Client: The target is invasion protein IalB from Alphaproteobacteria.

Target sequence: MKAISRLLISLSSLLVISGPALSSEWLTETGSDRNGRDYVNIRVMDADYNLSLSCDAREDSRVFFQLMVASLPHLFAQDGMTANLKLRFSLPGGGEYEDSISVYYFDGGPGDQAWQGTFPASYTTLNVFANALIIELLNPEGTLLFLLPTKGMSLGVDAIRRQCAIGLI

Starting minibinder: MDEVEFTEEEEKELDEIEEELKKEYEEKGLSPSQFFLALYRNPEYFGLFLRLFDYHEYKRRKEEER

The two are predicted to dock like this:
């Protein structure tokens, strides 16, 4: 038997009973997993959605994106469906930057439904996250889904750079 | 953008891992998505979660290439 049998997960440890607190800013959490890999999770909790960006100390410069929401305009939400969401950043001085992210829908039941994906996070991409005046999450047609807060994002980006070795150059 | 690739040896290992995990979560009454989302919430398993997510995306990509 490979070490896989030691991956038994207590059912009680997987149950989250208390509801998450709402936030108007990005909150940063850091730590190490059971293999000693450092990770960062930054998140914002809104009445309509929960969004997190996560990474661990991997060499591939990728950030994990998780949007917890029951439904999105113009997106069919069936387990395993895909979509390309867009992030649009309004920068100091009037510039704009836009990027897209391919996501998959995971249906864990009521209150546990998420669109998840990864995106490559270059030094430039992390800088626009940290410095944007406005961050907009859009559906594939360009319709505004959520206006994301910017407070706390710069601190979160700093943590991502330090703990996940993203954007070293 | 660099996409994650897996060797045949890694595929065999990950298929075995998924099969063992499937036995466990089905015995507990969880769907694959419920189990996958629960892994994300447990920081001790974040590395396993990311590896399984990457493998899930890899398999979907290879299916589309056929």
């Amino acid at each position: 038997m490979k070490a896989i049998s030691r991956l038994l997960i207590s059912l009680s440890s997987l149950l989250v009973i208390s509801g998450p607190a709402l936030s108007s800013e990005w909150l940063t959490e850091t730590g190490s997993d059971r293999n000693g890999r450092d990770y960062v999770n930054i998140r914002v909790m809104d009445a309509d959605y929960n969004l997190s960006l996560s990474c661990d100390a991997r060499e591939d410069s990728r950030v994990f994106f998780q949007l917890m929401v029951a439904s999105l305009p113009h997106l069919f939400a069936q387990d395993g469906m895909t979509a390309n969401l867009k992030l649009r950043f309004s920068l100091p001085g009037g510039g704009e930057y836009e990027d897209s992210i391919s996501v998959y829908y995971f249906d864990g039941g009521p209150g546990d439904q998420a669109w998840q994906g990864t995106f490559p996070a270059s030094y430039t991409t992390l800088n626009v996250f940290a410095n944007a005046l406005i961050i907009e999450l859009l559906n594939p047609e360009g319709t505004l889904l959520f206006l994301l807060p910017t407070k706390g994002m710069s601190l979160g980006v700093d943590a991502i750079r330090r703990q996940c070795a993203i954007g070293l150059i | 953008m660099d996409e994650v690739e897996f060797t045949e040896e890694e595929e065999k290992e990950l298929d075995e891992i998924e099969e063992e995990l499937k036995k466990e979560y089905e015995e507990k009454g969880l769907s694959p998505s419920q189990f996958f989302l629960a892994l994300y919430r447990n920081p001790e398993y974040f590395g396993l979660f990311l590896r399984l997510f990457d493998y899930h995306e890899y398999k979907r990509r290879k299916e589309e290439e056929r």

Consultant: The structures and binding outcomes here are all computed predictions, not measurements.

Client: Does Asp54→Leu make the binder stick better?

Consultant: No, predicted binding is far worse. Binder Asp54 forms a salt bridge with target Arg62. Leucine cannot pair with that charge, which may be why no reliable bound arrangement emerges.

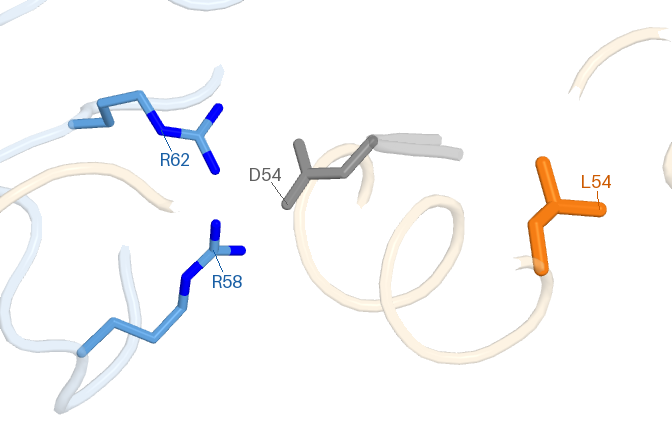
Asp54→Leu is laid onto the parent's pose, with the old side chain gray, the new one orange, and target Arg58 and Arg62 blue. Dashes in these pictures mark polar contacts in a single prediction; some don't hold up in repeat predictions, and the text doesn't count them.

Client: Would you keep Arg60→Gln or drop it?

Consultant: Drop it; modelled binding suffers. Binder Arg60 rests against target Tyr104, and the shorter, neutral glutamine probably covers that ring less well, though this candidate's placement is uncertain.

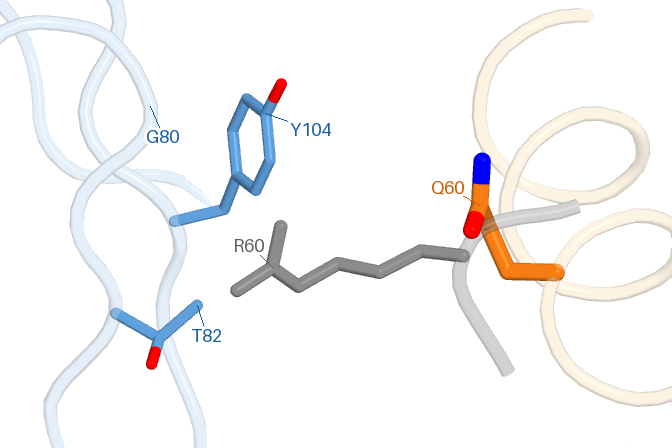
Arg60→Gln is shown with target Gly80, Thr82 and Tyr104.

Client: Is Tyr40→Leu a downgrade from the parent sequence?

Consultant: Yes, a large predicted downgrade, with no dependable pose. Binder Tyr40 hydrogen-bonds to target Asn41, Ser52 and Ser54 and lies against Phe64 and Gln66. Leucine lacks both the hydroxyl and the ring that seem to suit these strands.

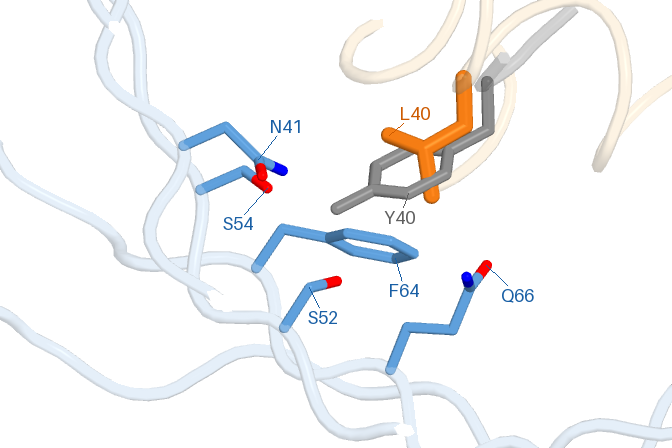
Tyr40→Leu is shown with target Asn41, Ser52, Ser54, Phe64 and Gln66.

Client: What's Ala38→Val likely to do to binding?

Consultant: It is predicted to diminish it sharply. Binder Ala38 touches target Leu14. Branched valine may crowd that contact or strain the second helix, but the modelled complex is too uncertain to tell.

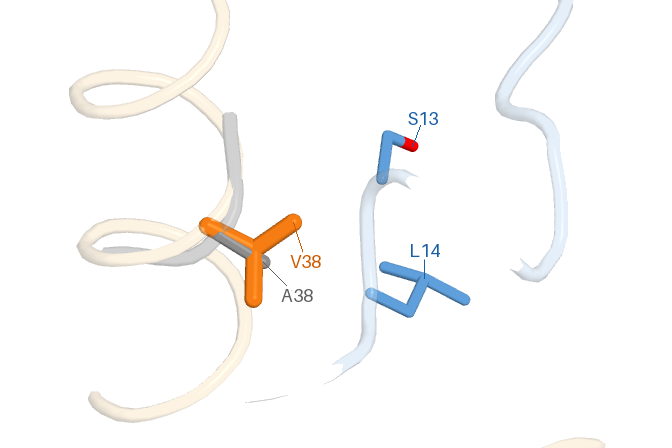
Ala38→Val is shown with target Ser13 and Leu14.

Client: Does Leu48→Asn improve binding?

Consultant: No, computed binding is worse. Binder Leu48 meets target Leu7, a hydrophobic contact that polar asparagine presumably gives up. No trustworthy pose shows what replaces it.

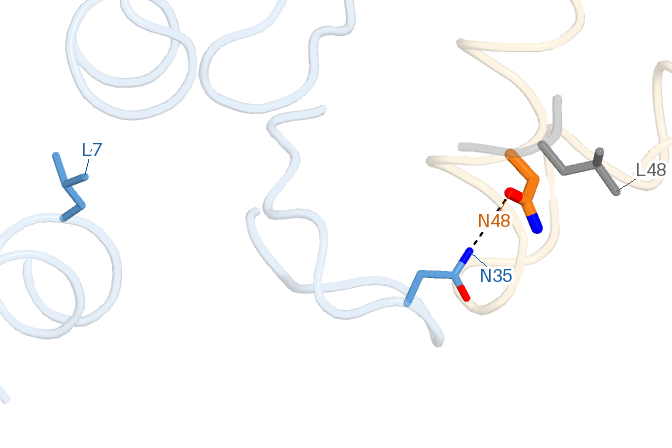
Leu48→Asn is shown with target Leu7 and Asn35.

Client: Would you keep Leu48→Asp?

Consultant: Keep it; predicted binding improves, making this the parent sequence. The binder shifts, and position 48 trades target Leu7 for a salt bridge with target Arg34, which binder Glu20 also engages. Binder Tyr40 exchanges hydrogen bonds to target Asn41 and Ser54 for one to Gln66. Since similarly sized asparagine does harm, the negative charge probably matters.

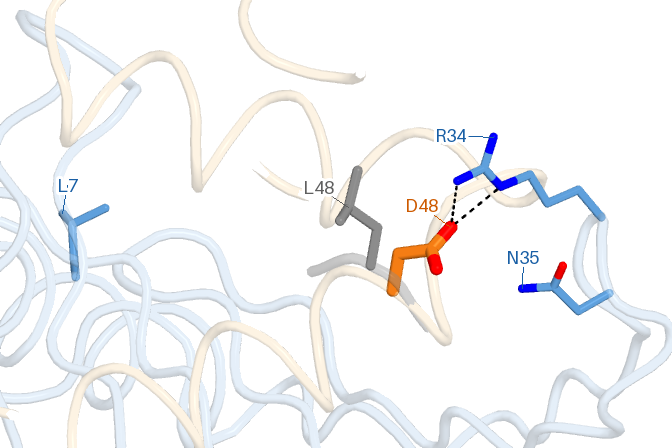
Leu48→Asp is shown with target Leu7, Arg34 and Asn35.

Client: Should Ile17→Val count as a downgrade?

Consultant: No, it is essentially a lateral move in the predictions, so the parent sequence stays. Either side chain, in the binder's first helix, only grazes target Arg34.

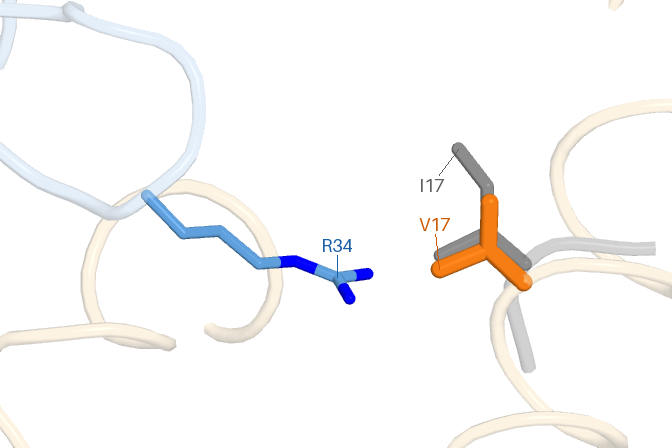
Ile17→Val is shown with target Arg34.

Client: What is the likely effect of Arg41→Phe?

Consultant: Weaker binding is expected. Binder Arg41 gives up its salt bridge with target Asp112, and binder Tyr40 loses its hydrogen bond to target Gln66. The new ring reaches target Met68, apparently too little compensation.

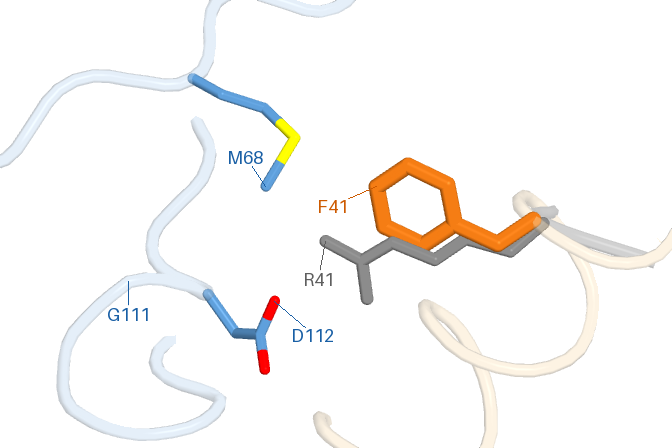
Arg41→Phe is shown with target Met68, Gly111 and Asp112.

Client: Does Tyr45→Asn make the binder hold more tightly?

Consultant: Yes, predicted binding improves, and the swap joins the parent sequence. Where tyrosine leans on target Arg34, asparagine hydrogen-bonds to it, plausibly a better match for a charged loop residue. Binder Glu24 takes over Glu20's salt bridge to that arginine. Binder Tyr40 regains its hydrogen bond to target Ser54 while losing those to Ser52 and Gln66.

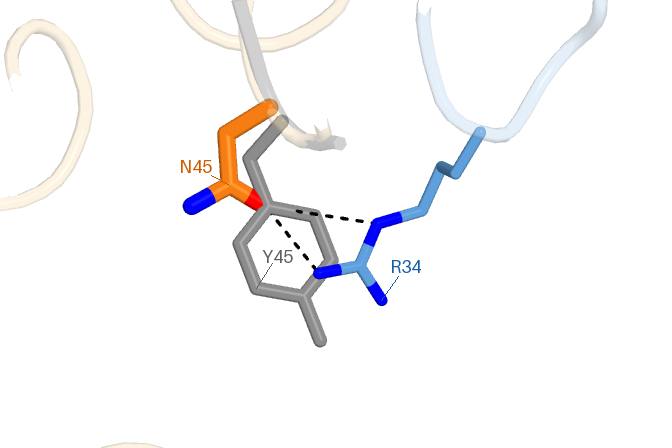
Tyr45→Asn is shown with target Arg34.

Client: Do we keep or drop Phe53→Leu?

Consultant: Drop it; modelled binding suffers badly, leaving no convincing pose. Binder Phe53 lies across target Phe64 and the strand from Gln116 to Thr118. Leucine is also hydrophobic, so the missing feature may be a flat ring.

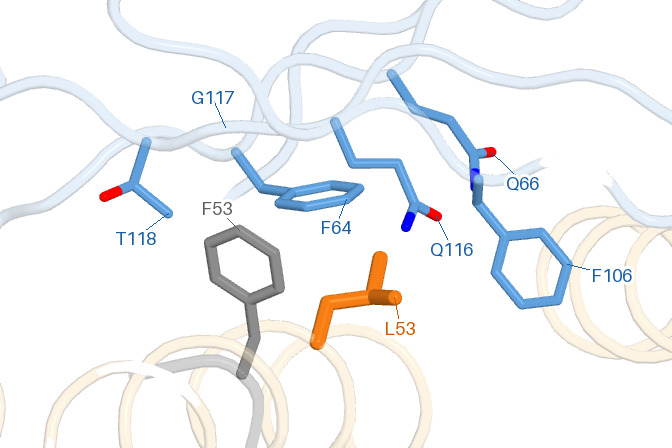
Phe53→Leu is shown with target Phe64, Phe106, Gln116, Gly117 and Thr118.

Client: Is Asp48→Ala a step down?

Consultant: Yes, a steep one in predicted binding. In the current parent sequence, Asp48 hydrogen-bonds to target Asn35, whereas alanine merely brushes target Asp33. With leucine and asparagine also trailing aspartate, this loop seems to prefer a carboxylate.

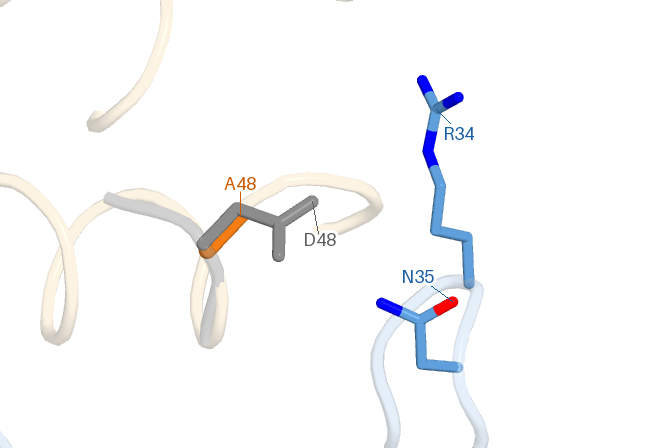
Asp48→Ala is shown with target Arg34 and Asn35.

Client: What's Pro43→Met likely to do?

Consultant: It is predicted to enhance binding, and it is carried forward. Methionine keeps proline's contact with target Tyr39 and extends to target Asn41, so its length probably helps cover the strands. Binder Phe46 and Leu50 gain target Phe64 and Arg58 while releasing Tyr39 and Cys55, respectively.

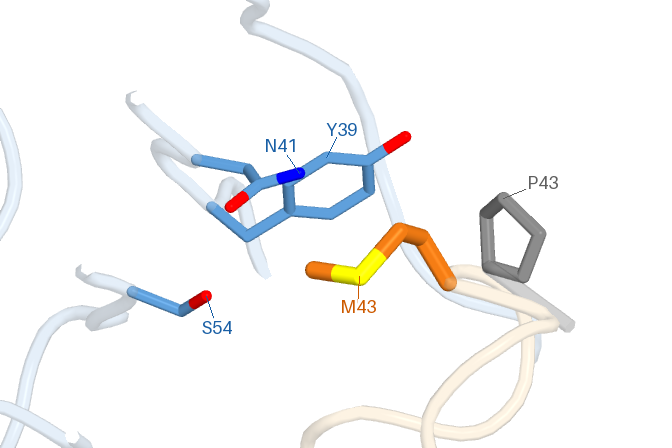
Pro43→Met is shown with target Tyr39, Asn41 and Ser54.

Client: Does Asp54→Leu help this parent sequence stick better?

Consultant: No, computed binding is again far worse, with no settled placement. Binder Asp54 now sits near the like charge of target Asp60, but its salt bridge with target Arg62 appears to outweigh any repulsion.

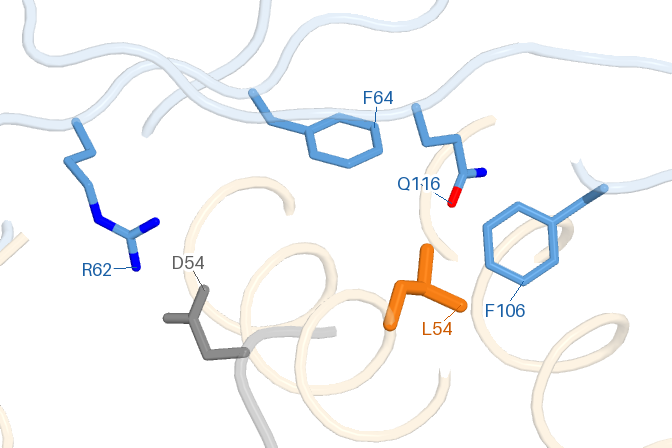
Asp54→Leu is laid onto the parent's pose beside target Arg62, Phe64, Phe106 and Gln116.

Client: Would you keep Arg60→Gln in this background?

Consultant: Drop it; predicted binding falls. Glutamine scarcely reaches target Tyr104, which arginine lies against. Binder His56 picks up contact with that ring, seemingly without making up the loss.

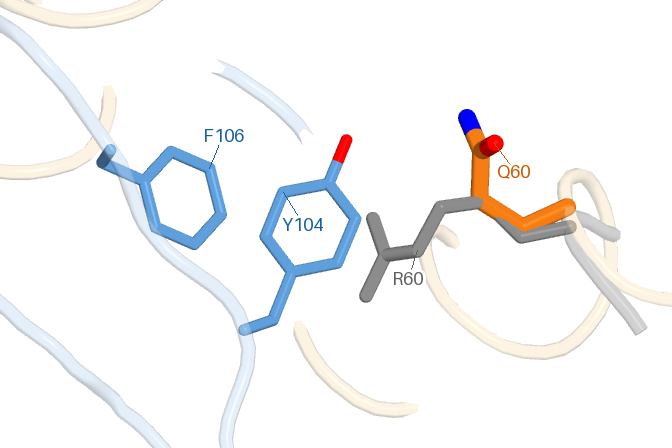
Arg60→Gln is shown with target Tyr104 and Phe106.

Client: Is the Asp2→Ser candidate a downgrade?

Consultant: No, modelled binding is about level, and the swap is not adopted. Neither residue makes lasting contact with the target from this binder loop.

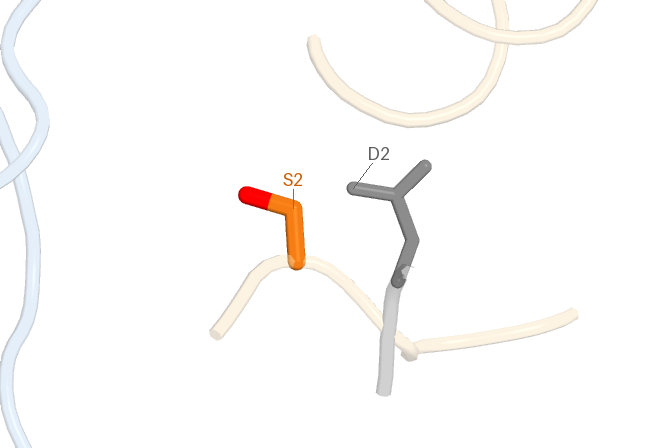
Asp2→Ser is shown with no target residue close enough to draw.

Client: What should we expect from Phe53→His?

Consultant: Little change in predicted binding, so phenylalanine stays. Histidine retains target Phe64 and Gln116 but not Gly117 or Thr118, while binder Tyr40 gains a hydrogen bond to target Ser52. Set beside leucine's result, this suggests a flat aromatic ring matters more than hydrophobicity.

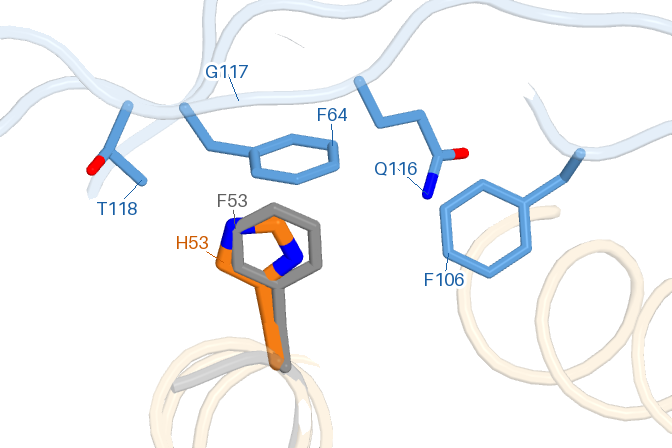
Phe53→His is shown with target Phe64, Phe106, Gln116, Gly117 and Thr118.

Client: Does Phe36→Leu strengthen binding?

Consultant: No, it is predicted to weaken it. Both side chains touch target Phe106, and binder Phe53 even gains that contact, so the contacts alone don't explain the loss. Ring-against-ring packing may fit better.

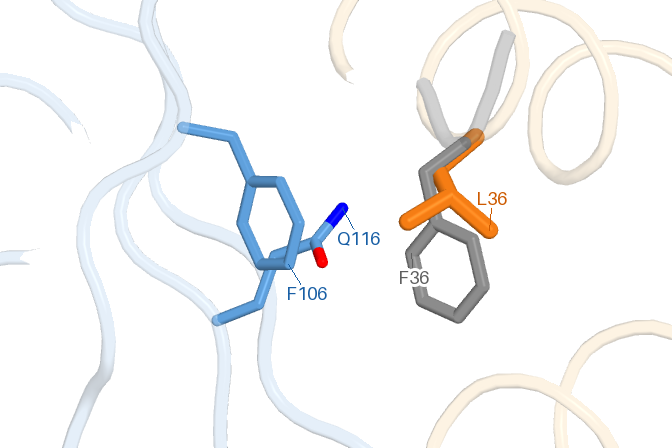
Phe36→Leu is shown with target Phe106 and Gln116.

Client: Which candidate is best overall?

Consultant: The one carrying Pro43→Met + Tyr45→Asn + Leu48→Asp. Its predicted binding is far better than the starting design's, and its interface is modelled with confidence.

Final sequence: MDEVEFTEEEEKELDEIEEELKKEYEEKGLSPSQFFLALYRNMENFGDFLRLFDYHEYKRRKEEER

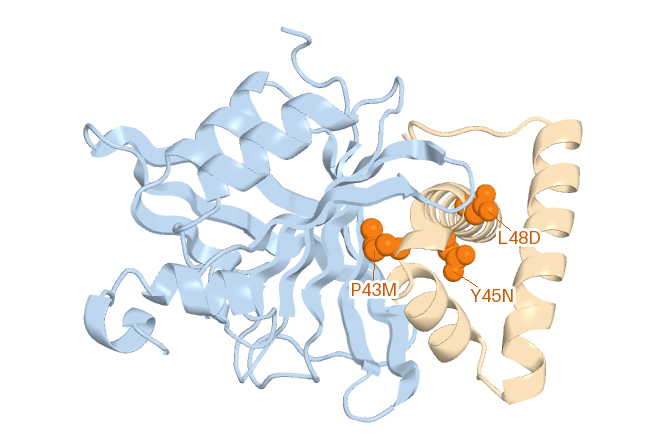
The final complex shows the target in pale blue and the binder in pale orange, with changed side chains as orange spheres.

Client: What does this target want from a binder?

Consultant: The predictions favor an aromatic core, carried on the binder's second and third helices and edged with matching charges. Binder Tyr40, Phe46, Phe49, Leu50 and Phe53 gather around target Phe64, while binder Phe36 and Leu37 cover target Phe106. Position 40 does well with a hydrogen-bonding ring, 53 with phenylalanine or histidine, and 43 with methionine's reach toward target Tyr39 and Asn41.

At the edges, they favor binder Asn45 and Asp48 facing the target's Arg34 and Asn35 loop, an acid at 54 for target Arg62, and arginines at 41 and 60 for target Asp112 and Tyr104. They argue against leucine in place of the rings at binder positions 36, 40 and 53, hydrophobic replacements for the salt bridges, valine at 38, glutamine at 60, and removing the charge at 48.